Scientist: The target is a DUF4399 domain-containing protein from Nitrospinota: MKKFVQTSLLIPFLFAMGCAAQSGGMAGGEPPKVSAPAPQASVSQPGLTITQPRTMSDVPNEFEVCMDIQGYVVEPAKNGVNAGKGHHHLLVDVGLPADLSQPLAKDEHHIHMGDGSTCKTLKLDNGQHTITAVFAQGNHVPYNPPVTAAITVKVGPAS

The starting minibinder is: QSFLQLFFGYVPVLRRQAAKGDPEVVELYRELKRLEREVRRRGGTPEARSEFQRIFERYYRYD

The predicted pose of the binder on its target:
Amino acid sequence: MKKFVQTSLLIPFLFAMGCAAQSGGMAGGEPPKVSAPAPQASVSQPGLTITQPRTMSDVPNEFEVCMDIQGYVVEPAKNGVNAGKGHHHLLVDVGLPADLSQPLAKDEHHIHMGDGSTCKTLKLDNGQHTITAVFAQGNHVPYNPPVTAAITVKVGPAS
Amino acid sequence: QSFLQLFFGYVPVLRRQAAKGDPEVVELYRELKRLEREVRRRGGTPEARSEFQRIFERYYRYD
């Protein structure tokens, strides 16, 4: 009994601790599970990113919003509903509808990018705006679970 | 997504948009409401699906 317990095991364990800091554990402040965003981008996972502008940045009244998506193929809406394919919508100062089975509207708050483009120039009044990118099927219905990304920008005259 | 789910989900969306007064959207909504009466009586017949698709694509056709 004792012998076995001892042997182990331990050994190996405790060792590491010592020396060097186990690489990750500096301030201890063990970050919560190391939620480094990078893992979220794990290659195989579907994901939508707004690549510009950066969230919380200052932008002029007219600026370009660009998206990148992984795990899906961007195509024009006129191609119809094809699994794993779709196009972007931008929601300006409005949230994703609670009913994801409904198609997205097309108006001043719901920008349609049905030509399959990945960038869109917006013109917004001064103030803080939230921009949510939503990837939708060819029938303009969002995917479920939704494929989205959101940023906030501060719009104003170039300062 | 089933045809009926998409159709009845689109009706309130297009109604709100038509209320903004664009004549083309108002006409699309009128066509959709006529079609809704047939869909409520007969369901998603091939003819209803085809007509719905024309209305739906015209609303988004700018792309």

All structures and effects here come from comparing computed predictions, not from measurements.

In the binder's C-terminal loop, Tyr62 has no consistent contact with the target. Is the Y62D variant predicted to be a stronger binder?

Colleague: Yes, much stronger in the prediction, so Y62D is carried forward. Asp62 rests against the target's His112 and hydrogen bonds to it and to the Gly114 backbone. These bonds probably outweigh having the like charge of the target's Asp115 nearby.

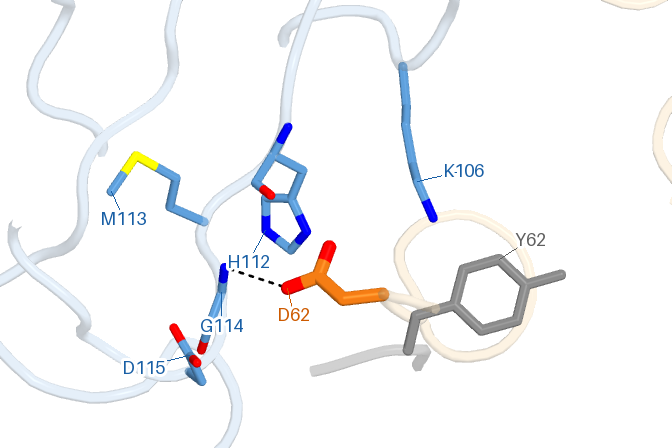
Y62D near target Lys106, His112, Gly114 and Asp115, with the old side chain gray, the new one orange and target residues blue. Only one of the repeated predictions is pictured each time, with dashes for its possible hydrogen bonds; the text counts only contacts that most of the models share.

Scientist: Tyr60, in the binder's third helix, lies against the target's Lys106, His112 and His140. It hydrogen bonds to the Leu104 backbone and, through its own backbone, to His112. Is the predicted effect of Y60I on affinity positive, negative, or null?

Colleague: Strongly negative, compared with the best design so far. No reliable binding arrangement emerges. Isoleucine is hydrophobic, but presumably cannot replace the ring's broad surface or the hydroxyl at its tip.

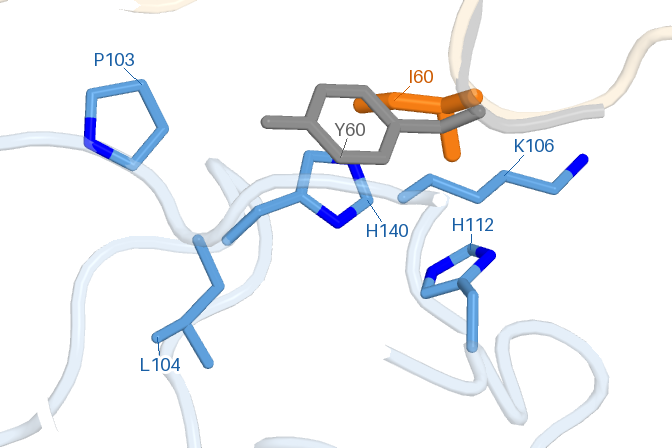
Y60I superimposed on the earlier design's pose, near target Leu104, Lys106, His112 and His140.

Scientist: Gln17, in the binder's first helix, touches the target's Ala105 and Asp107 and hydrogen bonds to the latter. Is predicted binding preserved with Q17E?

Colleague: No, it's greatly reduced, and the binder's placement becomes uncertain. Glutamate has nearly the same shape but lacks the amide's hydrogen bond donor, and Asp107 probably repels its negative charge.

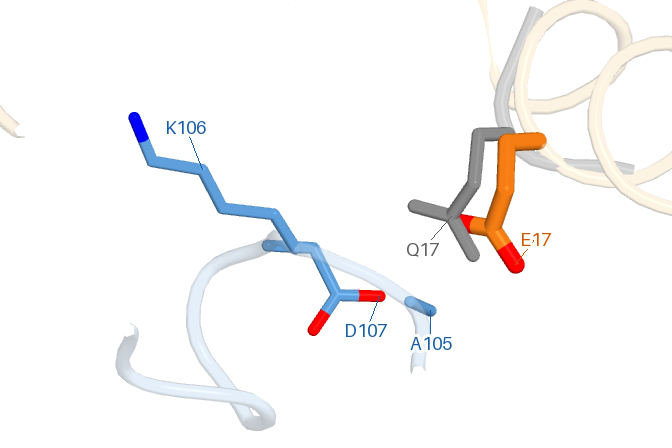
Q17E beside target Ala105, Lys106 and Asp107.

Scientist: D62A trims the binder's aspartate that bonds to the target's His112 and Gly114. Is this variant expected to bind more strongly?

Colleague: No, it's predicted to be weaker. Ala62 only grazes the target's Lys106, and the binder's Arg61 loses its backbone hydrogen bond to that lysine. The aspartate may help position the loop as well as making its own bonds.

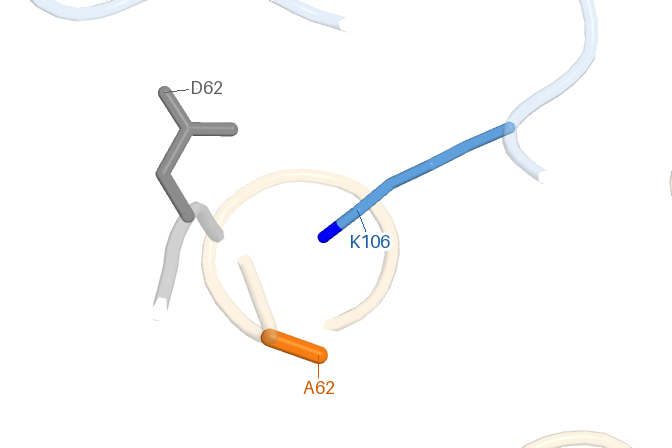
D62A near target Lys106, with the old binder superimposed on the new pose.

Scientist: Q17R puts a positive charge where the binder's glutamine meets the target's Ala105 and Asp107. Which way does modelled affinity move, if at all?

Colleague: Sharply down, with no dependable picture of the complex. Although arginine complements the charge of Asp107, it may be too long to fit where glutamine does.

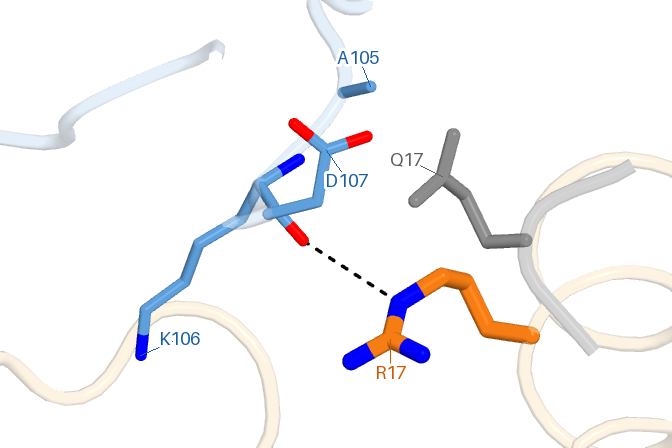
Q17R beside target Ala105, Lys106 and Asp107.

Scientist: Q17F offers those same target residues an aromatic ring in place of the amide. Does binding hold up in the prediction?

Colleague: No, it falls a long way. Phe17 still touches Ala105 but not Asp107. The binder's Leu6 comes away from target Pro103 and Asn139, and its Val13 from Ala105, although its Asp62 gains a salt bridge to Lys106. The ring seems to disturb how the first helix sits.

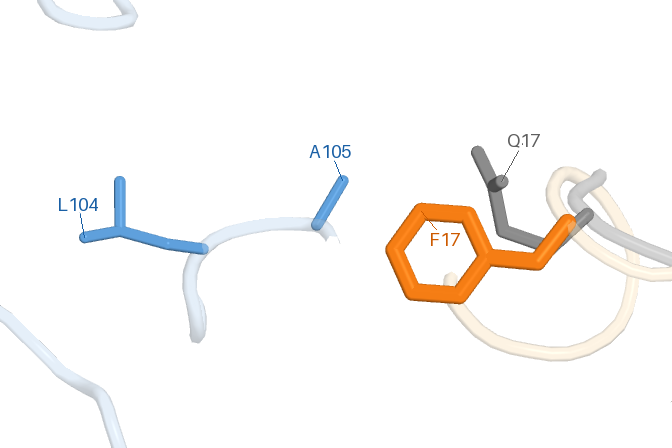
Q17F near target Leu104 and Ala105, with the old binder superimposed on the new pose.

Scientist: At the binder's N-terminus, Gln1 hydrogen bonds to the backbone of the target's Ser101. Is Q1M a stronger binder in the prediction?

Colleague: Yes, stronger, and it joins Y62D in the best design so far. Met1 gives up the hydrogen bond and nestles against the target's Ser101 and Val141. A flexible, nonpolar side chain probably gains more by covering that valine than glutamine does from a bond that competes with water.

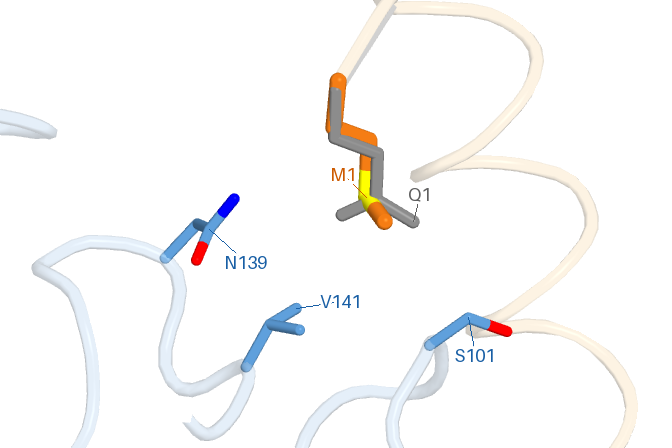
Q1M beside target Ser101, Asn139 and Val141.

Scientist: Y60N puts a small amide in place of the binder's tyrosine that reaches target Leu104, Lys106, His112 and His140. What is the computed effect on affinity?

Colleague: Negative, by a wide margin. The binder cannot be placed with any certainty. Asparagine can form hydrogen bonds, but is probably too short to span these residues.

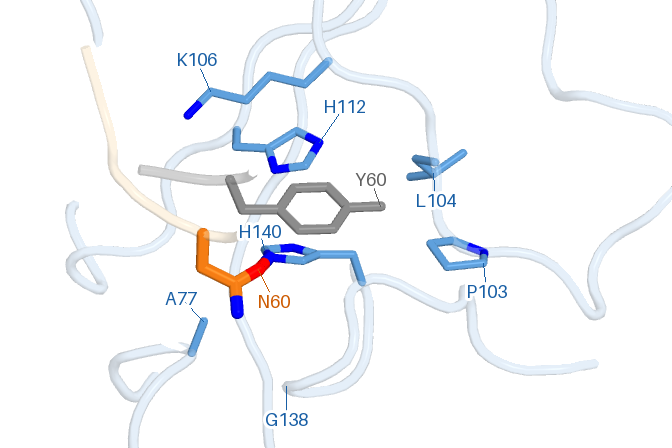
Y60N among target Pro103, Leu104, Lys106, His112 and His140.

Scientist: Arg61, in the binder's C-terminal loop, bonds through its backbone to the target's Lys106. Is predicted binding preserved with R61K?

Colleague: Yes, essentially preserved, though with no clear gain Arg61 stays. Lys61 makes the same hydrogen bond. Since that contact uses the main chain, exchanging one long, positive side chain for another probably matters little.

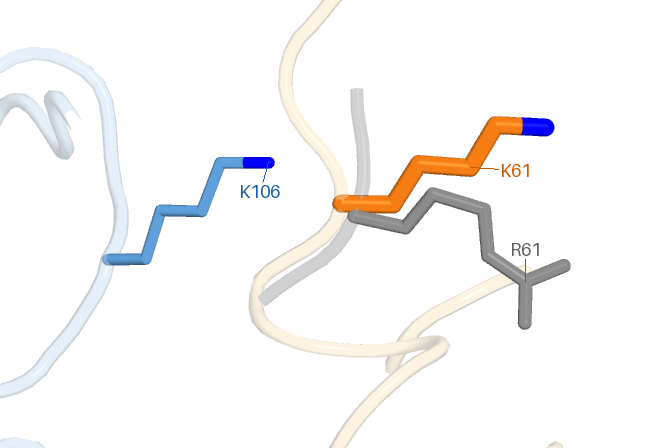
R61K beside target Lys106.

Scientist: The binder's terminal Asp63 has no persistent target contact in the best design so far. Is the D63L variant predicted to bind more tightly?

Colleague: No, it comes out weaker. Leu63 finds no regular partner on the target either, so the contacts don't explain the loss.

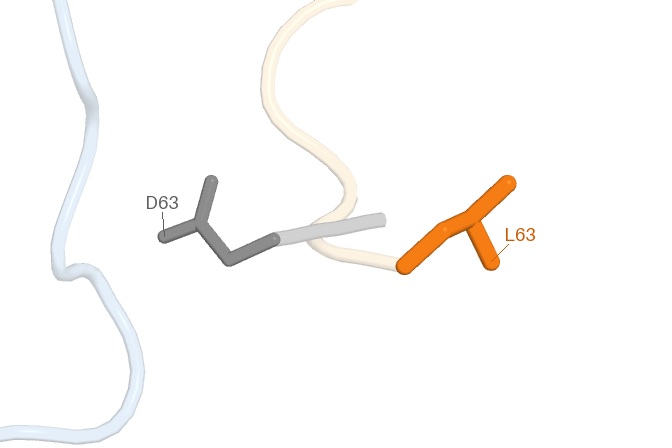
D63L with the old binder superimposed on the new pose and no target residue close enough to draw.

Scientist: Val13, in the binder's first helix, sits against the target's Gln102 and Ala105. Is the expected effect of V13Q on affinity positive, negative, or null?

Colleague: Strongly negative. Gln13 forms a hydrogen bond to the target's Pro103 backbone, but the binder's Gln17 loses both its contact with Ala105 and its bond to Asp107. A compact, nonpolar residue at position 13 probably lets the next helical turn settle against the target.

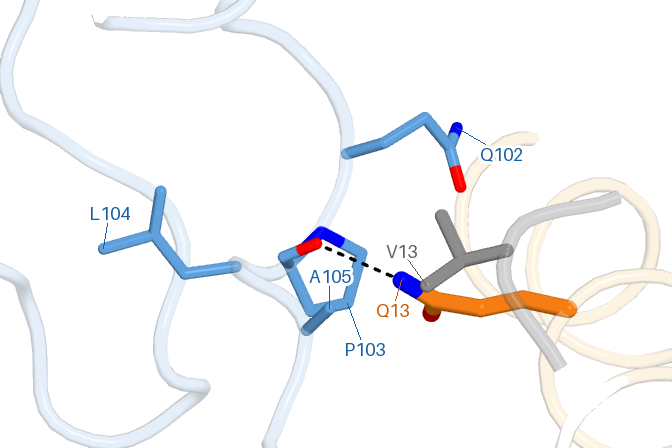
V13Q beside target Gln102, Pro103, Leu104 and Ala105.

Scientist: Phe56, in the binder's third helix, contacts the target's Pro103, Asn139 and His140. Is modelled binding maintained when F56Y adds a hydroxyl?

Colleague: No, it's much reduced. Tyr56 keeps only His140, and the binder's Leu6 loses target Pro103, although its Val13 now touches that proline. There may be no room for the hydroxyl, or no partner to repay burying it.

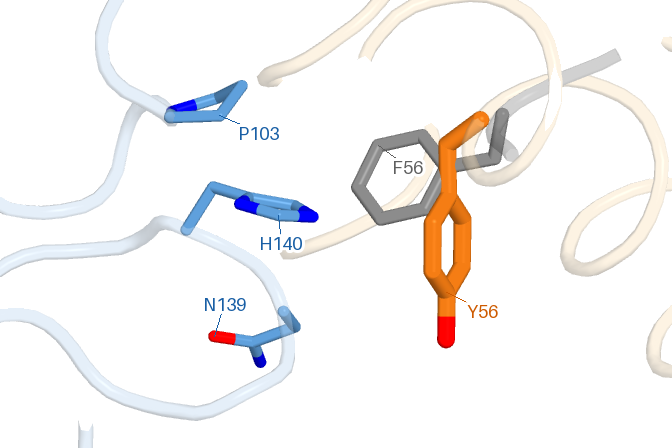
F56Y beside target Pro103, Asn139 and His140.

Scientist: Tyr10, in the binder's first helix, leans on the target's Pro103. Does removing its hydroxyl with Y10F give a stronger predicted binder?

Colleague: Yes, stronger, so Y10F is kept along with Q1M/Y62D. Phe10 touches the same proline, and the contacts alone don't account for the gain. Possibly a less polar ring is easier to bury there.

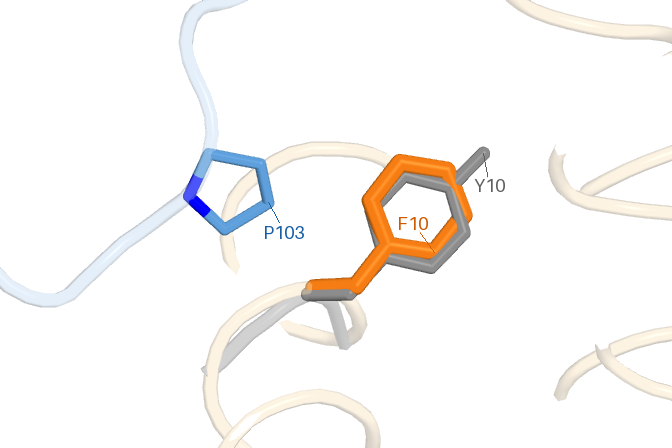
Y10F beside target Pro103.

Scientist: The binder's Asp62 now has a salt bridge to target Lys106 as well as its bonds to His112 and Gly114. D62Y restores the starting tyrosine. What is the effect on predicted affinity?

Colleague: Negative. Tyr62 merely brushes Lys106. That lysine picks up a backbone hydrogen bond from the binder's Tyr60 and a salt bridge from its Asp63, but these apparently don't make up for the lost Asp62 network.

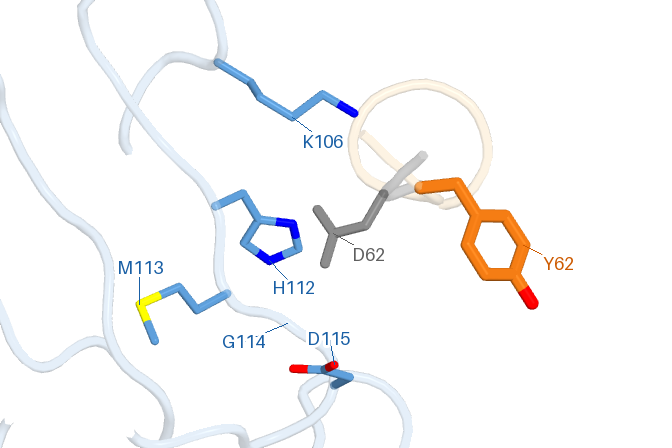
D62Y near target Lys106, His112, Gly114 and Asp115.

Scientist: Q17P places proline where the binder's glutamine touches target Ala105 and bonds to Asp107. Is binding expected to be preserved?

Colleague: No, predicted binding drops steeply, and there is no trustworthy bound structure. Proline cannot donate the hydrogen bond and is also likely to distort the helix.

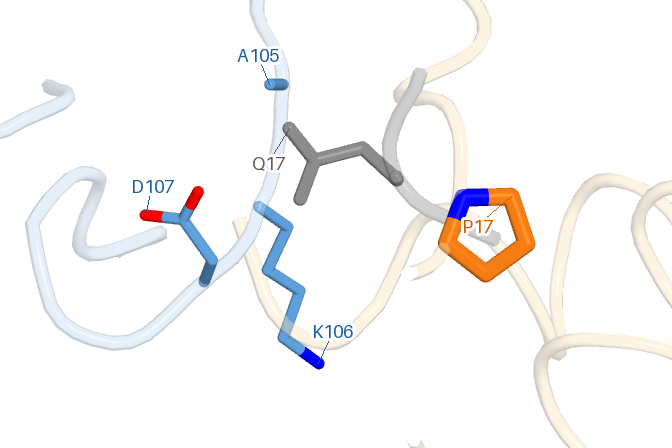
Q17P superimposed on the earlier design's pose, near target Ala105, Lys106 and Asp107.

Scientist: D62L swaps the binder's aspartate, with its links to target Lys106, His112 and Gly114, for a similarly branched but nonpolar residue. Is this a stronger binder in the prediction?

Colleague: No, a weaker one. Leu62 makes only a backbone hydrogen bond to Lys106, while the binder's Tyr60 gains such a bond and its Arg61 loses one. Taken with alanine and tyrosine, this suggests that the site rewards the carboxylate more than a particular shape.

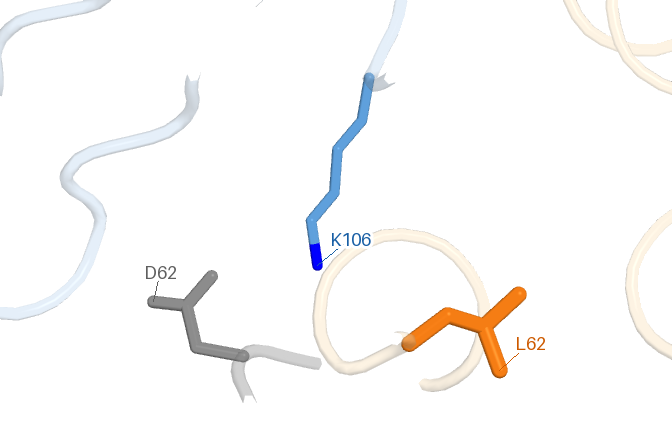
D62L near target Lys106, with the old binder superimposed on the new pose.

Scientist: V13R brings a long, charged side chain to where the binder's valine meets target Gln102 and Ala105. How does computed affinity respond?

Colleague: Very negatively, and how the binder would sit is unresolved. As with glutamine, a longer polar residue probably doesn't fit this close approach to the target.

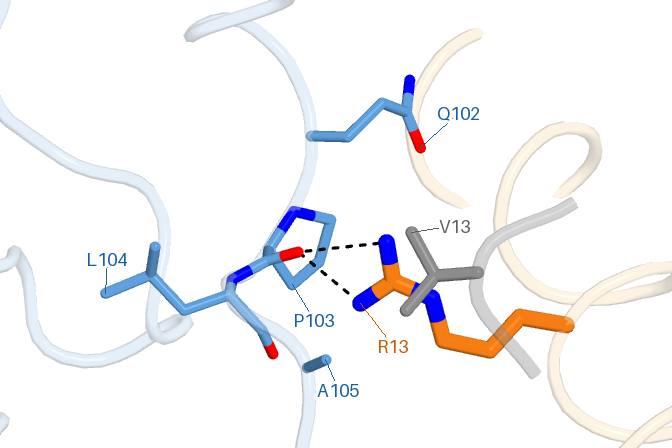
V13R beside target Gln102, Pro103, Leu104 and Ala105.

Scientist: Lys20, in the binder's first helix, forms a salt bridge with the target's Asp107. Is predicted binding retained with K20R?

Colleague: Yes, it's about the same, and Lys20 stays. Arg20 lies against Asp107 and forms salt bridges with both it and the target's Glu108. The extra pairing may add little because water screens charges at a protein's surface.

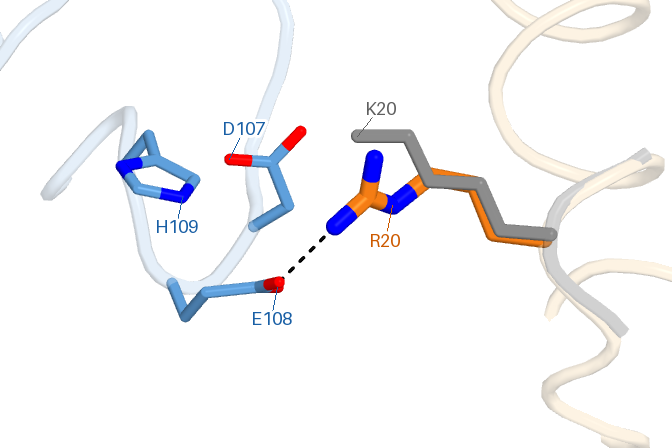
K20R beside target Asp107, Glu108 and His109.

Scientist: The binder's Tyr60 bonds to target Leu104 and His112 and rests against His112 and His140. Is the predicted effect of Y60D on affinity positive, negative, or null?

Colleague: Heavily negative, with no credible placement of the binder. Like isoleucine and asparagine, aspartate lacks tyrosine's ring and reach, which is the likely common cause.

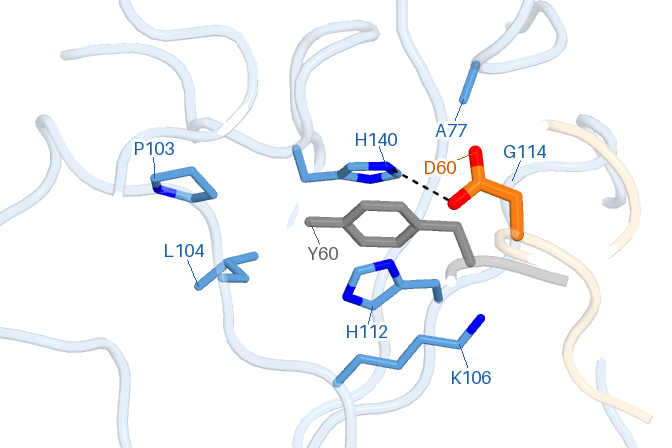
Y60D among target Leu104, Lys106, His112, Gly114 and His140.

Scientist: Which design comes out best overall?

Colleague: The Q1M/Y10F/Y62D variant, which is predicted to bind far better than the start and has a confidently modelled interface. Its sequence is: MSFLQLFFGFVPVLRRQAAKGDPEVVELYRELKRLEREVRRRGGTPEARSEFQRIFERYYRDD

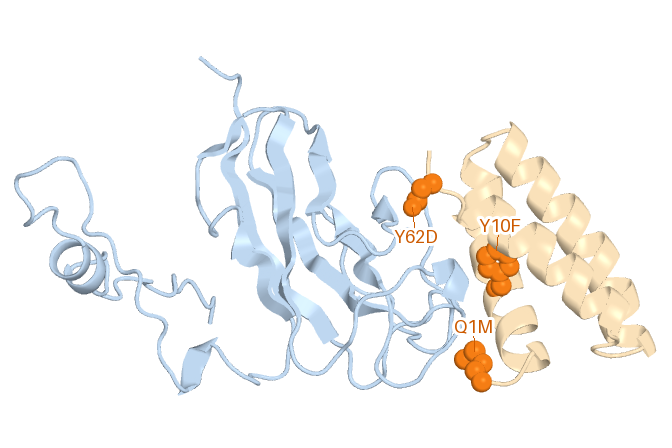
The whole final complex, with the target pale blue, the binder pale orange and the side chains changed by Q1M/Y10F/Y62D as orange spheres.

Scientist: What does this target want from a binder?

Colleague: The site is mostly loops, and the predictions favor nonpolar packing around the target's Pro103 and Ala105, flanked by well-placed polar groups. On the binder, that means phenylalanine rather than tyrosine at positions 10 and 56, a compact Val13, and Met1 reaching toward the target's Val141. The binder's Leu6, Arg16 and Tyr59 also make contacts, but no variant tests them.

For the polar contacts, the predictions favor the binder's Gln17 as a neutral donor to target Asp107, its Tyr60 spanning the Leu104 backbone, His112 and His140, and its Asp62 linking Lys106, His112 and Gly114. Lysine and arginine do about equally well at binder positions 20 and 61, and aspartate is preferred to leucine at 63 for no evident reason.

They argue against long polar side chains at binder position 13, charged, aromatic or proline replacements at 17, an added hydroxyl at 56, smaller nonaromatic residues at 60, and losing the carboxylate at 62. A new hydrogen bond or salt bridge does not appear to pay when it comes at the cost of these contacts.